# A helical minibinder against a DUF4404 family protein

We start with a 64-residue minibinder that lays its first helix along its target, a DUF4404 family protein, while its second helix touches the edge of the site.

The target: MADPELRQLLKDLHESLEDTRELDPETRALVHELDEDIHRLVAPEEETGADDIESARDKARELQARFQAEHPVAERFFREIVEVLSKVGI

The starting design: MSKEIRKKLIVIRAVLVIWNARIMIDEEAEKQGMSEEEVRKEHEKAKNEAIEEAERMIEEVENN

Modelled complex:
Amino acid sequence: MADPELRQLLKDLHESLEDTRELDPETRALVHELDEDIHRLVAPEEETGADDIESARDKARELQARFQAEHPVAERFFREIVEVLSKVGI
Amino acid sequence: MSKEIRKKLIVIRAVLVIWNARIMIDEEAEKQGMSEEEVRKEHEKAKNEAIEEAERMIEEVENN
């Protein structure tokens, strides 16, 4: 059974995606890059440096800012990513 | 990295994977003229695959 927290995040994001069908190419690239960054952070054999964490956090902040005005659920999702990445290494 | 933080990042990534897959599927659907039914099936398939991978990764964290 999937984690209830995962199911709730997916539901919230799915509803937000109804409003984000037409993302500009730069925003789409940031989402893709953030995905790759987080994949590397969770990989078991990876050495995670402070610069790698800061780079991912900067992308999440940029995405948060891009969604702030019209996409509150997506903004909240990226804000949570910034918060989680701030805890890495402490 | 703590196990709890690592698990949170895995969940977050699964959401991003699903979002990126939806964007790619929607773009391909416009190019190829996929029916709405075909698009819906591809979205569901991508979602299920991302959830299964996330669950596998979380189990791996729990076992280590």

Every structure here is predicted, and every effect on binding is computed from those models rather than measured.

The binder's Leu9, Ile12, Val15, Leu16 and Trp19 face a hydrophobic stretch of the target that includes Leu13, Ile38, Phe77 and Phe78. Alongside, binder Arg13 forms a salt bridge with target Asp35, and binder Glu27 with target Arg28. All substitutions are in the binder, and I'll say when a residue is the target's.

## The far end of the first helix

Our first mutant has leucine in place of Arg13, serine in place of Trp19 and glutamate in place of Asp26. Introduced into the starting design, these produce a predicted loss in binding. Leucine still meets target Ile38 and His39 but cannot pair with Asp35. Serine only grazes target Leu17, where tryptophan reached across a pocket including Leu13, Phe67 and Phe78. Glu26 just brushes target Arg21. Either the lost charge pair or the emptied pocket could be responsible.

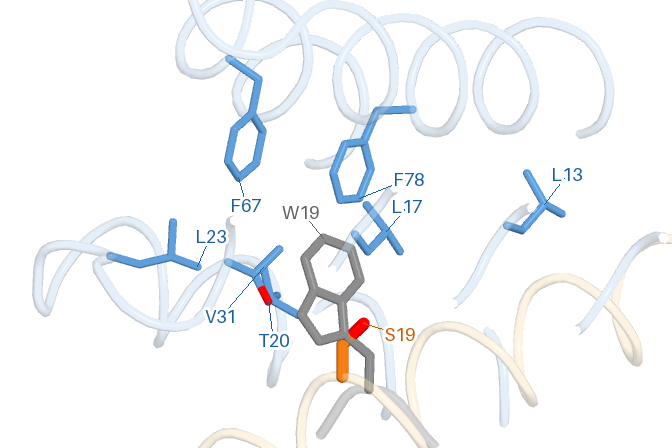
Serine in place of Trp19 near target Leu17, Phe67 and Phe78, with the old side chain gray, the new one orange and target residues blue. Throughout, dashed lines are the polar contacts of just the one model drawn; the text counts only contacts that most of the models share.

With phenylalanine in place of Ile23 and aspartate in place of Glu55, predicted affinity improves over the starting design. The ring keeps the contact with target Arg28 and also reaches target Leu23, while the shorter aspartate gives up a hydrogen bond to the backbone of target Ala2. Extra hydrophobic contact is the likelier explanation, though the substitutions are not separated. We carry both forward.

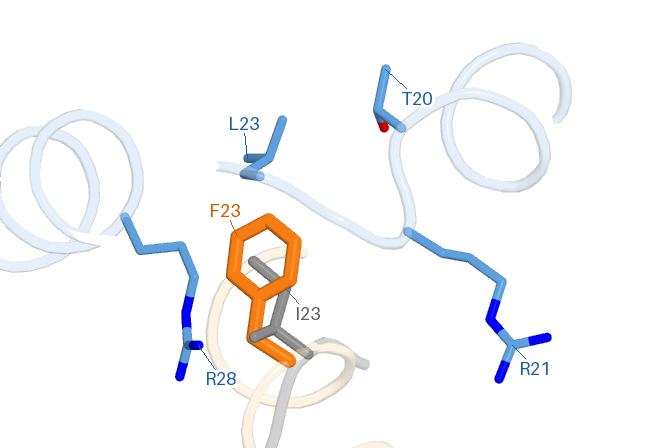
Phenylalanine in place of Ile23, beside target Leu23 and Arg28.

With tyrosine in place of Arg22 and arginine in place of His43, the model suggests better binding than the best design so far. Arg22 lay against target Glu18, close to the like charge of Arg21; tyrosine rests on target Leu17 and Thr20. Position 43, previously without a steady partner, gains a salt bridge to target Glu18 and a hydrogen bond to Thr20. Less repulsion and new pairing may both help, and both substitutions stay.

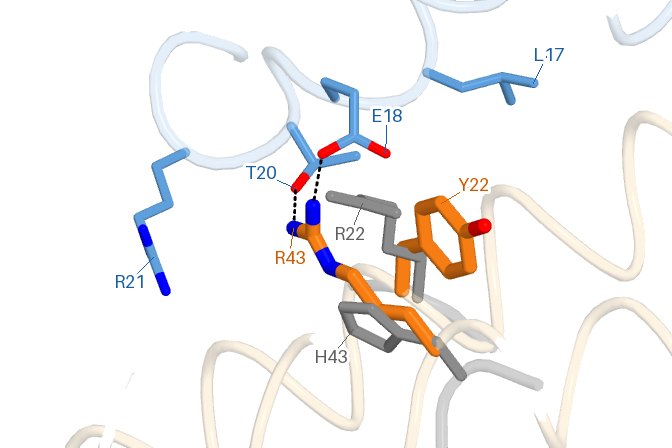
Tyrosine in place of Arg22 and arginine in place of His43, with target Leu17, Glu18, Thr20 and Arg21.

## The central face and the target's amino terminus

Following threonine in place of Lys8, valine in place of Ile12 and tyrosine in place of Asp55, the binder is expected to bind far less tightly. Threonine loses a salt bridge to target Glu5, and valine no longer reaches target Val84. Asp55, which by now hydrogen-bonds to the target backbone at Ala2 and Asp3, gives way to a ring against target Asp3 and Leu6. That apparently cannot offset the losses.

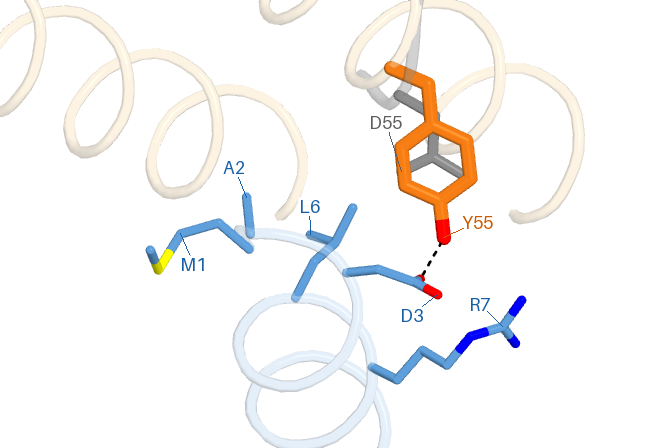
Tyrosine in place of Asp55, near target Ala2, Asp3 and Leu6.

Introduced into the best design so far, proline in place of Met1, tyrosine in place of Leu16 and lysine in place of Glu59 produce a predicted gain in binding. Leu16 touched target Leu34, Asp35, Phe77 and Phe78; tyrosine lies against target Val31 and Asp35 and hydrogen-bonds to His32. Proline keeps the contact with target Val88, and position 59 still has no steady partner. A ring with a polar tip may suit this mixed surface, but the whole binder also shifts, so credit is uncertain. All three are kept.

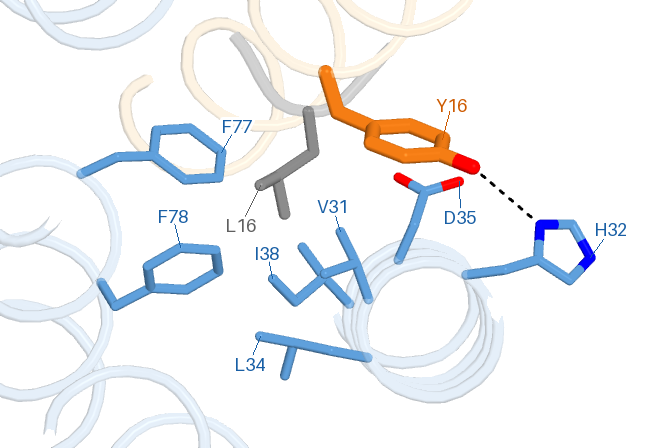
Tyrosine in place of Leu16, among target Val31, His32, Asp35 and Phe77.

## The early turns of the first helix

For methionine in place of Ile5, asparagine in place of Arg6 and arginine in place of Ile51, computed affinity declines steeply. The original residues touch target Val84, Val42 and Leu10, respectively. The mutant cannot be placed reliably, so its contacts are unknown, though a charge beside target Leu10 could be costly.

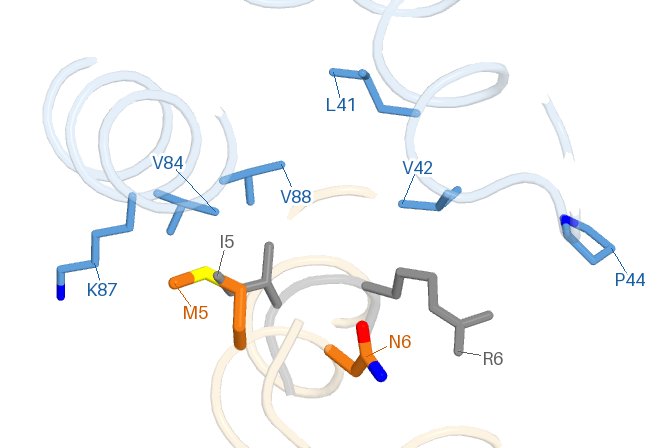
Methionine in place of Ile5 and asparagine in place of Arg6, near target Val42 and Val84.

With arginine in place of Leu9 and isoleucine in place of Val15, the prediction is much worse binding. Binder Leu9 nestles among target Ile38, Val42, Val84 and Leu85, while binder Val15 meets target Leu10, Leu13 and Phe77. No dependable complex emerges. Burying arginine among hydrocarbon side chains seems the harsher change.

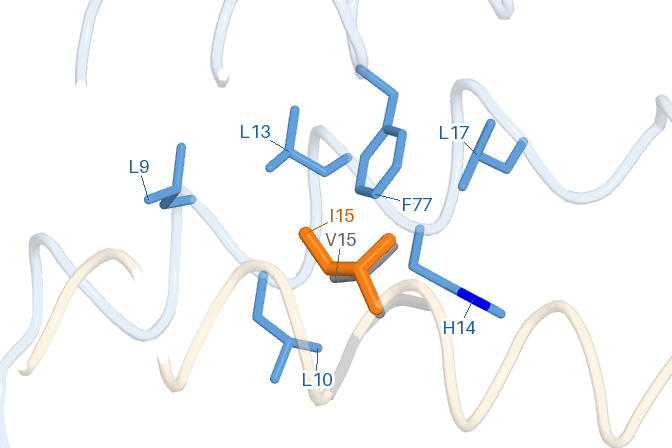
Isoleucine in place of Val15, overlaid on the earlier pose beside target Leu10, Leu13 and Phe77.

Following leucine in place of Val11 and asparagine in place of Arg13, we expect a far looser complex. Val11 touched target Met1, Leu6, Leu9 and Leu10; leucine keeps only Leu6 and picks up Asp3. Asparagine rests on target Ile38 and Val42 without the bridge to Asp35. The binder shifts, perhaps because both flanks of its helix are disturbed.

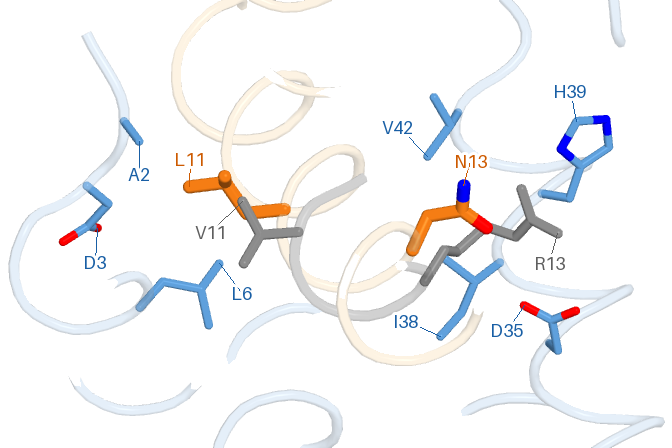
Leucine in place of Val11 and asparagine in place of Arg13, with target Leu6, Asp35 and Ile38.

Put into the best design so far, arginine in place of Leu9 and isoleucine in place of Tyr22 cause a large computed loss in binding. Tyr22 had settled against target His14, and the mutant's own arrangement is uncertain. Arginine again stands where leucine filled a hydrophobic patch, which strengthens our suspicion about buried charge.

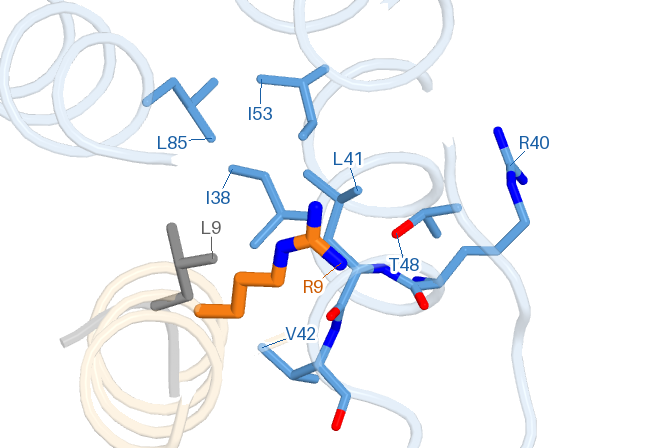
Arginine in place of Leu9, laid onto the earlier pose near target Ile38, Val42 and Leu85.

For isoleucine in place of Leu9, tryptophan in place of Arg13 and phenylalanine in place of Ile51, predicted affinity falls far below the best design so far. There is no trustworthy geometry to inspect. Tryptophan cannot supply the charge that pairs with target Asp35, and the other substitutions may upset the fit against target Ile38 and Leu10.

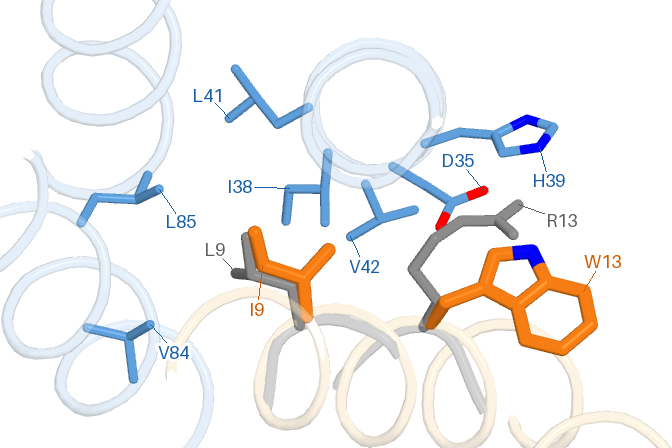
Isoleucine in place of Leu9 and tryptophan in place of Arg13, superimposed on the earlier pose near target Asp35, Ile38 and Val84.

## The margins of the site

With phenylalanine in place of Ala14 and asparagine in place of Ala54, the binder is modelled as binding much worse. The alanines only skim target Leu10 and Met1, respectively, and the mutant's placement is unresolved, so contacts explain little. Larger side chains might crowd the interface or the binder's own helices.

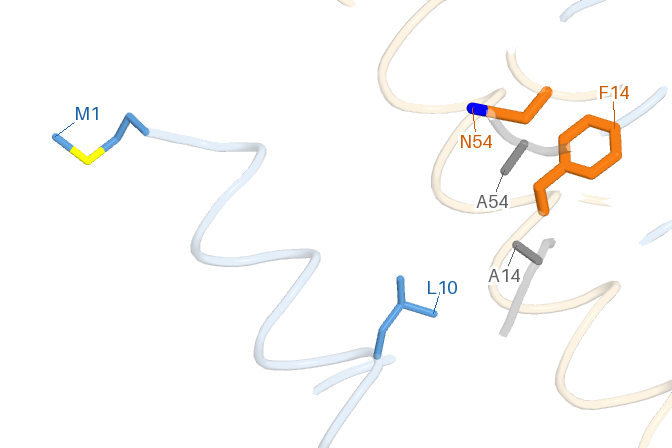
Phenylalanine in place of Ala14 and asparagine in place of Ala54, near target Leu10 and Met1.

After we put tyrosine in place of Glu27 and tryptophan in place of Arg43, the binder is expected to hold far less tightly. Glu27 supplied the salt bridge to target Arg28. Arg43 now sits near the like charge of target Arg21, so removing it might seem helpful, yet no convincing complex results. The lost bridge or the added bulk may outweigh any relief.

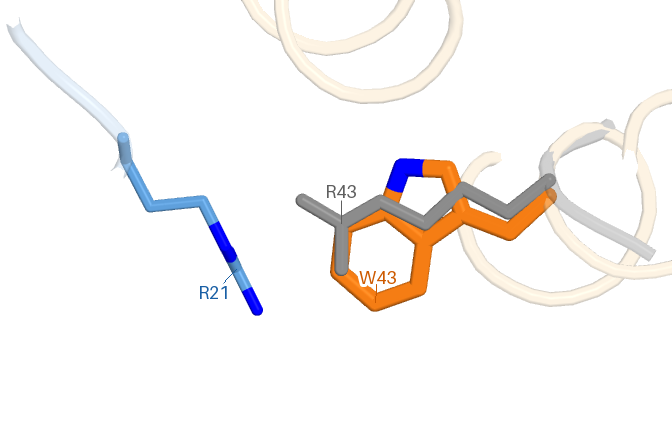
Tryptophan in place of Arg43, overlaid on the earlier pose beside target Arg21.

## Around the target's Asp35

Introduced together, isoleucine in place of Arg13, valine in place of Ala14 and alanine in place of Asp26 produce a large predicted loss. Arg13 pairs with target Asp35, and Asp26 has come to pair with target Arg21. We cannot locate the mutant with confidence, but neither replacement can form a salt bridge, and valine adds bulk near target Leu10.

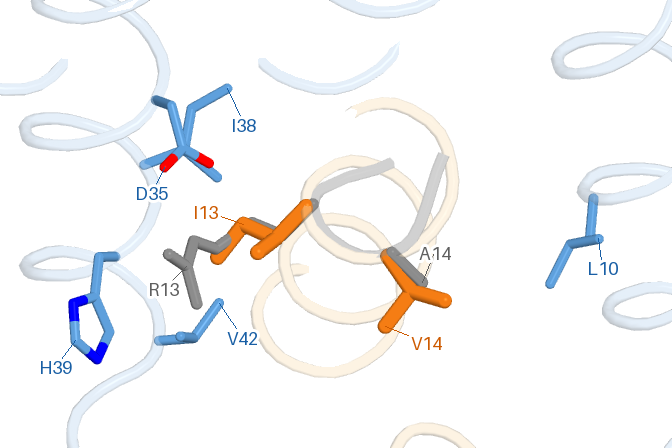
Isoleucine in place of Arg13 and valine in place of Ala14, laid onto the earlier pose near target Leu10, Asp35 and His39.

For valine in place of Ile12 and histidine in place of Arg13, modelled affinity drops sharply. Valine keeps target Ile81 but trades Phe77 for Ile38. Histidine hydrogen-bonds to target Asp35 and His39, without arginine's salt bridge or its contact with Ile38. A mostly neutral ring may be a poor stand-in for a long, charged side chain, although valine could share the blame.

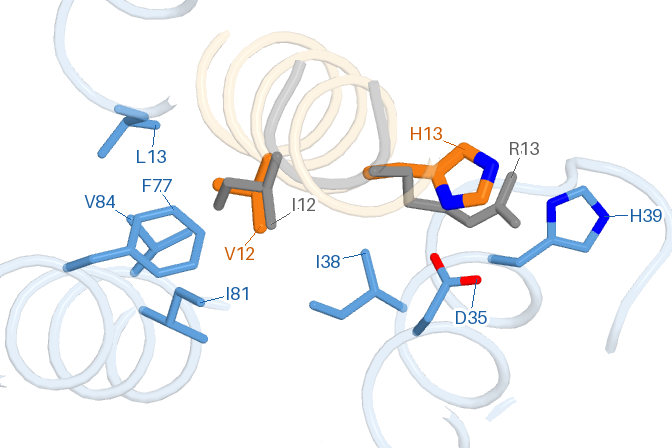
Valine in place of Ile12 and histidine in place of Arg13, with target Asp35, His39, Phe77 and Ile81.

With leucine in place of Arg13 and tryptophan in place of Val15, the calculation points to much worse binding. It settles on no reliable arrangement. The partner for target Asp35 is gone again, and tryptophan is probably too large for valine's space among target Leu10, Leu13 and Phe77.

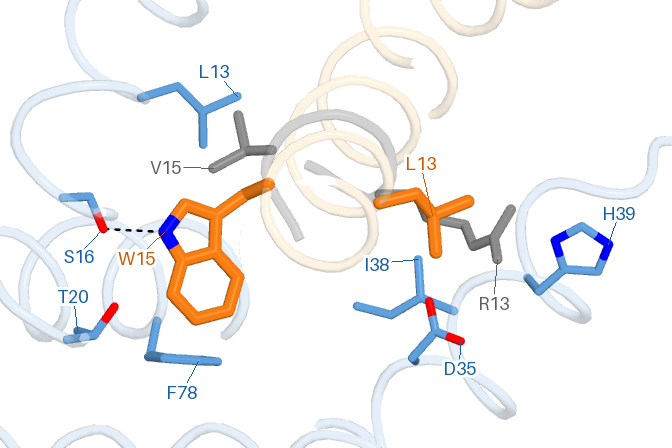
Leucine in place of Arg13 and tryptophan in place of Val15, with target Leu13, Asp35 and Phe78.

Following asparagine in place of Tyr16 and aspartate in place of Asn20, the binder is predicted to grip far more weakly. Tyr16 hydrogen-bonded to target His32, and Asn20 to target Arg28. The new contacts are uncertain, but asparagine lacks the ring that covered target Val31, and aspartate may be unwelcome near target Asp35.

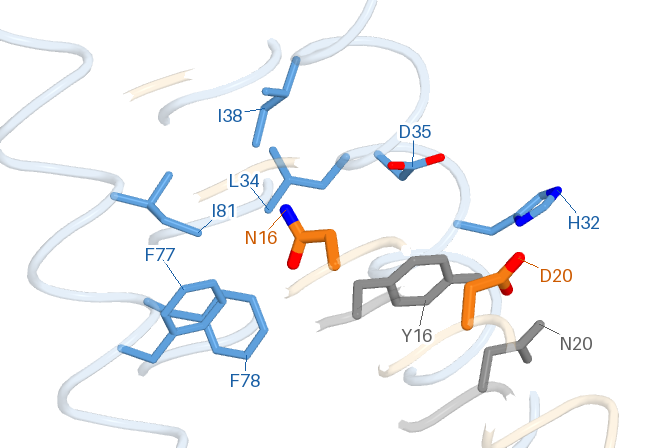
Asparagine in place of Tyr16 and aspartate in place of Asn20, near target His32, Asp35 and Phe77.

## The two ends of the hydrophobic face

Added to the best design so far, arginine in place of Leu9, isoleucine in place of Trp19 and glutamate in place of Asp55 bring a large computed loss in binding. Trp19 filled its pocket and hydrogen-bonded to the target backbone at Leu17 and Thr20, while Asp55 held target Met1. Without a credible complex, we can only infer that a smaller pocket residue compounds the charge at position 9.

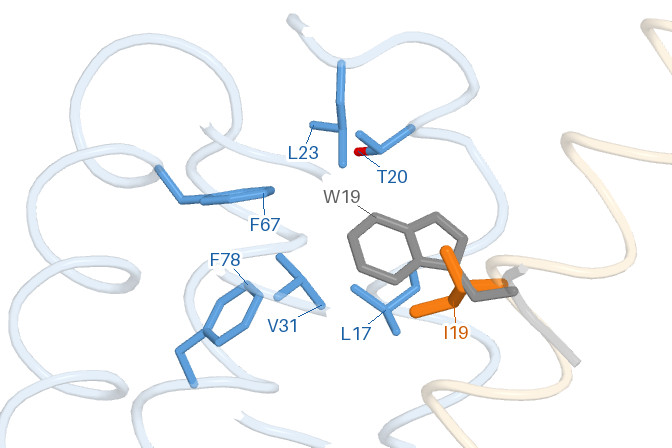
Isoleucine in place of Trp19, superimposed on the earlier pose among target Leu17, Thr20, Phe67 and Phe78.

For leucine in place of Lys7 and tryptophan in place of Val11, predicted affinity declines greatly. Both original residues lean on target Leu6, with Val11 also surrounded by target Met1, Leu9 and Leu10. The mutant's position is unclear. As with leucine earlier, position 11 may lack room for a larger side chain.

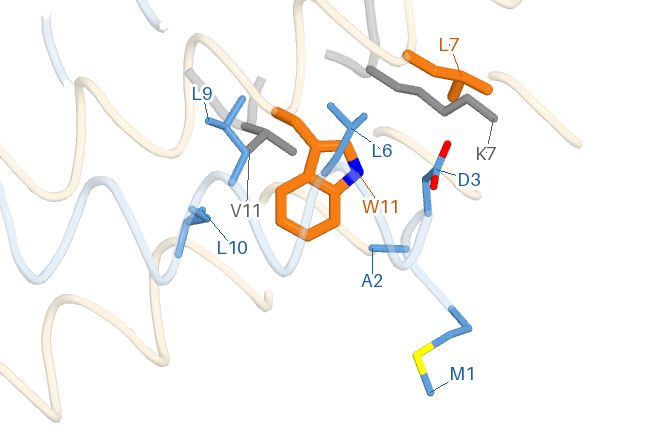
Leucine in place of Lys7 and tryptophan in place of Val11, near target Met1, Leu6 and Leu10.

With valine in place of Ile5, aspartate in place of Arg43 and arginine in place of Asp55, the binder is expected to bind much worse. Ile5 touched target Val84, and Asp55 hydrogen-bonded to the backbone of target Met1. Aspartate could in principle complement target Arg21, but the model offers no firm placement, and the cause remains open.

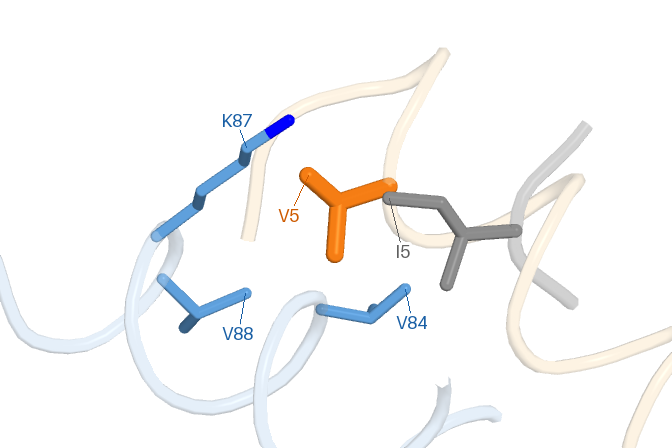
Valine in place of Ile5, beside target Val84, Lys87 and Val88.

## The whole interface

The best design overall is the fifth mutant, predicted to bind far better than the start, with a confidently modelled interface. It carries Pro1, Tyr16, Tyr22, Phe23, Arg43, Asp55 and Lys59.

Its sequence: PSKEIRKKLIVIRAVYVIWNAYFMIDEEAEKQGMSEEEVRKEREKAKNEAIEEADRMIKEVENN

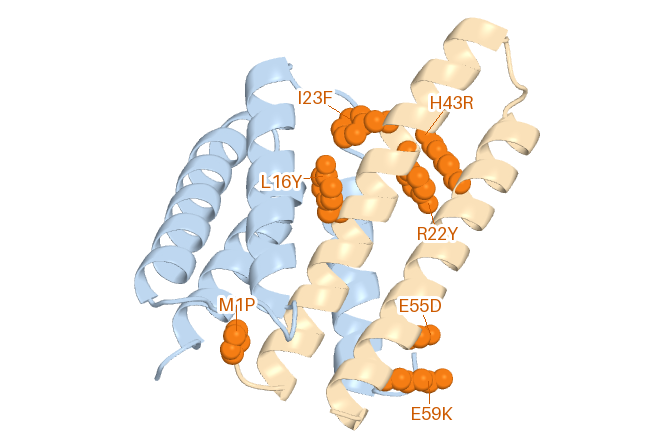
The final complex, with the target pale blue, the binder pale orange and side chains that differ from the start as orange spheres.

So what does this target want? Substitutions always came in groups, so each preference is an inference. The predictions favor a binder helix with closely fitting aliphatic residues at Ile5, Leu9, Val11, Ile12 and Val15, and a large aromatic, Trp19, against target Phe67 and Phe78. They also favor rings along the border, as in binder Tyr16, Tyr22 and Phe23.

Around that core they favor complementary charges: binder Arg13 for target Asp35, binder Asp26 for target Arg21, and binder Glu27 for target Arg28. Every mutant that replaces Arg13 is predicted to bind worse. On this evidence, keep those pairs, and avoid charge at binder position 9, extra bulk at 11, 14 and 15, and smaller side chains at 12, 16 and 19.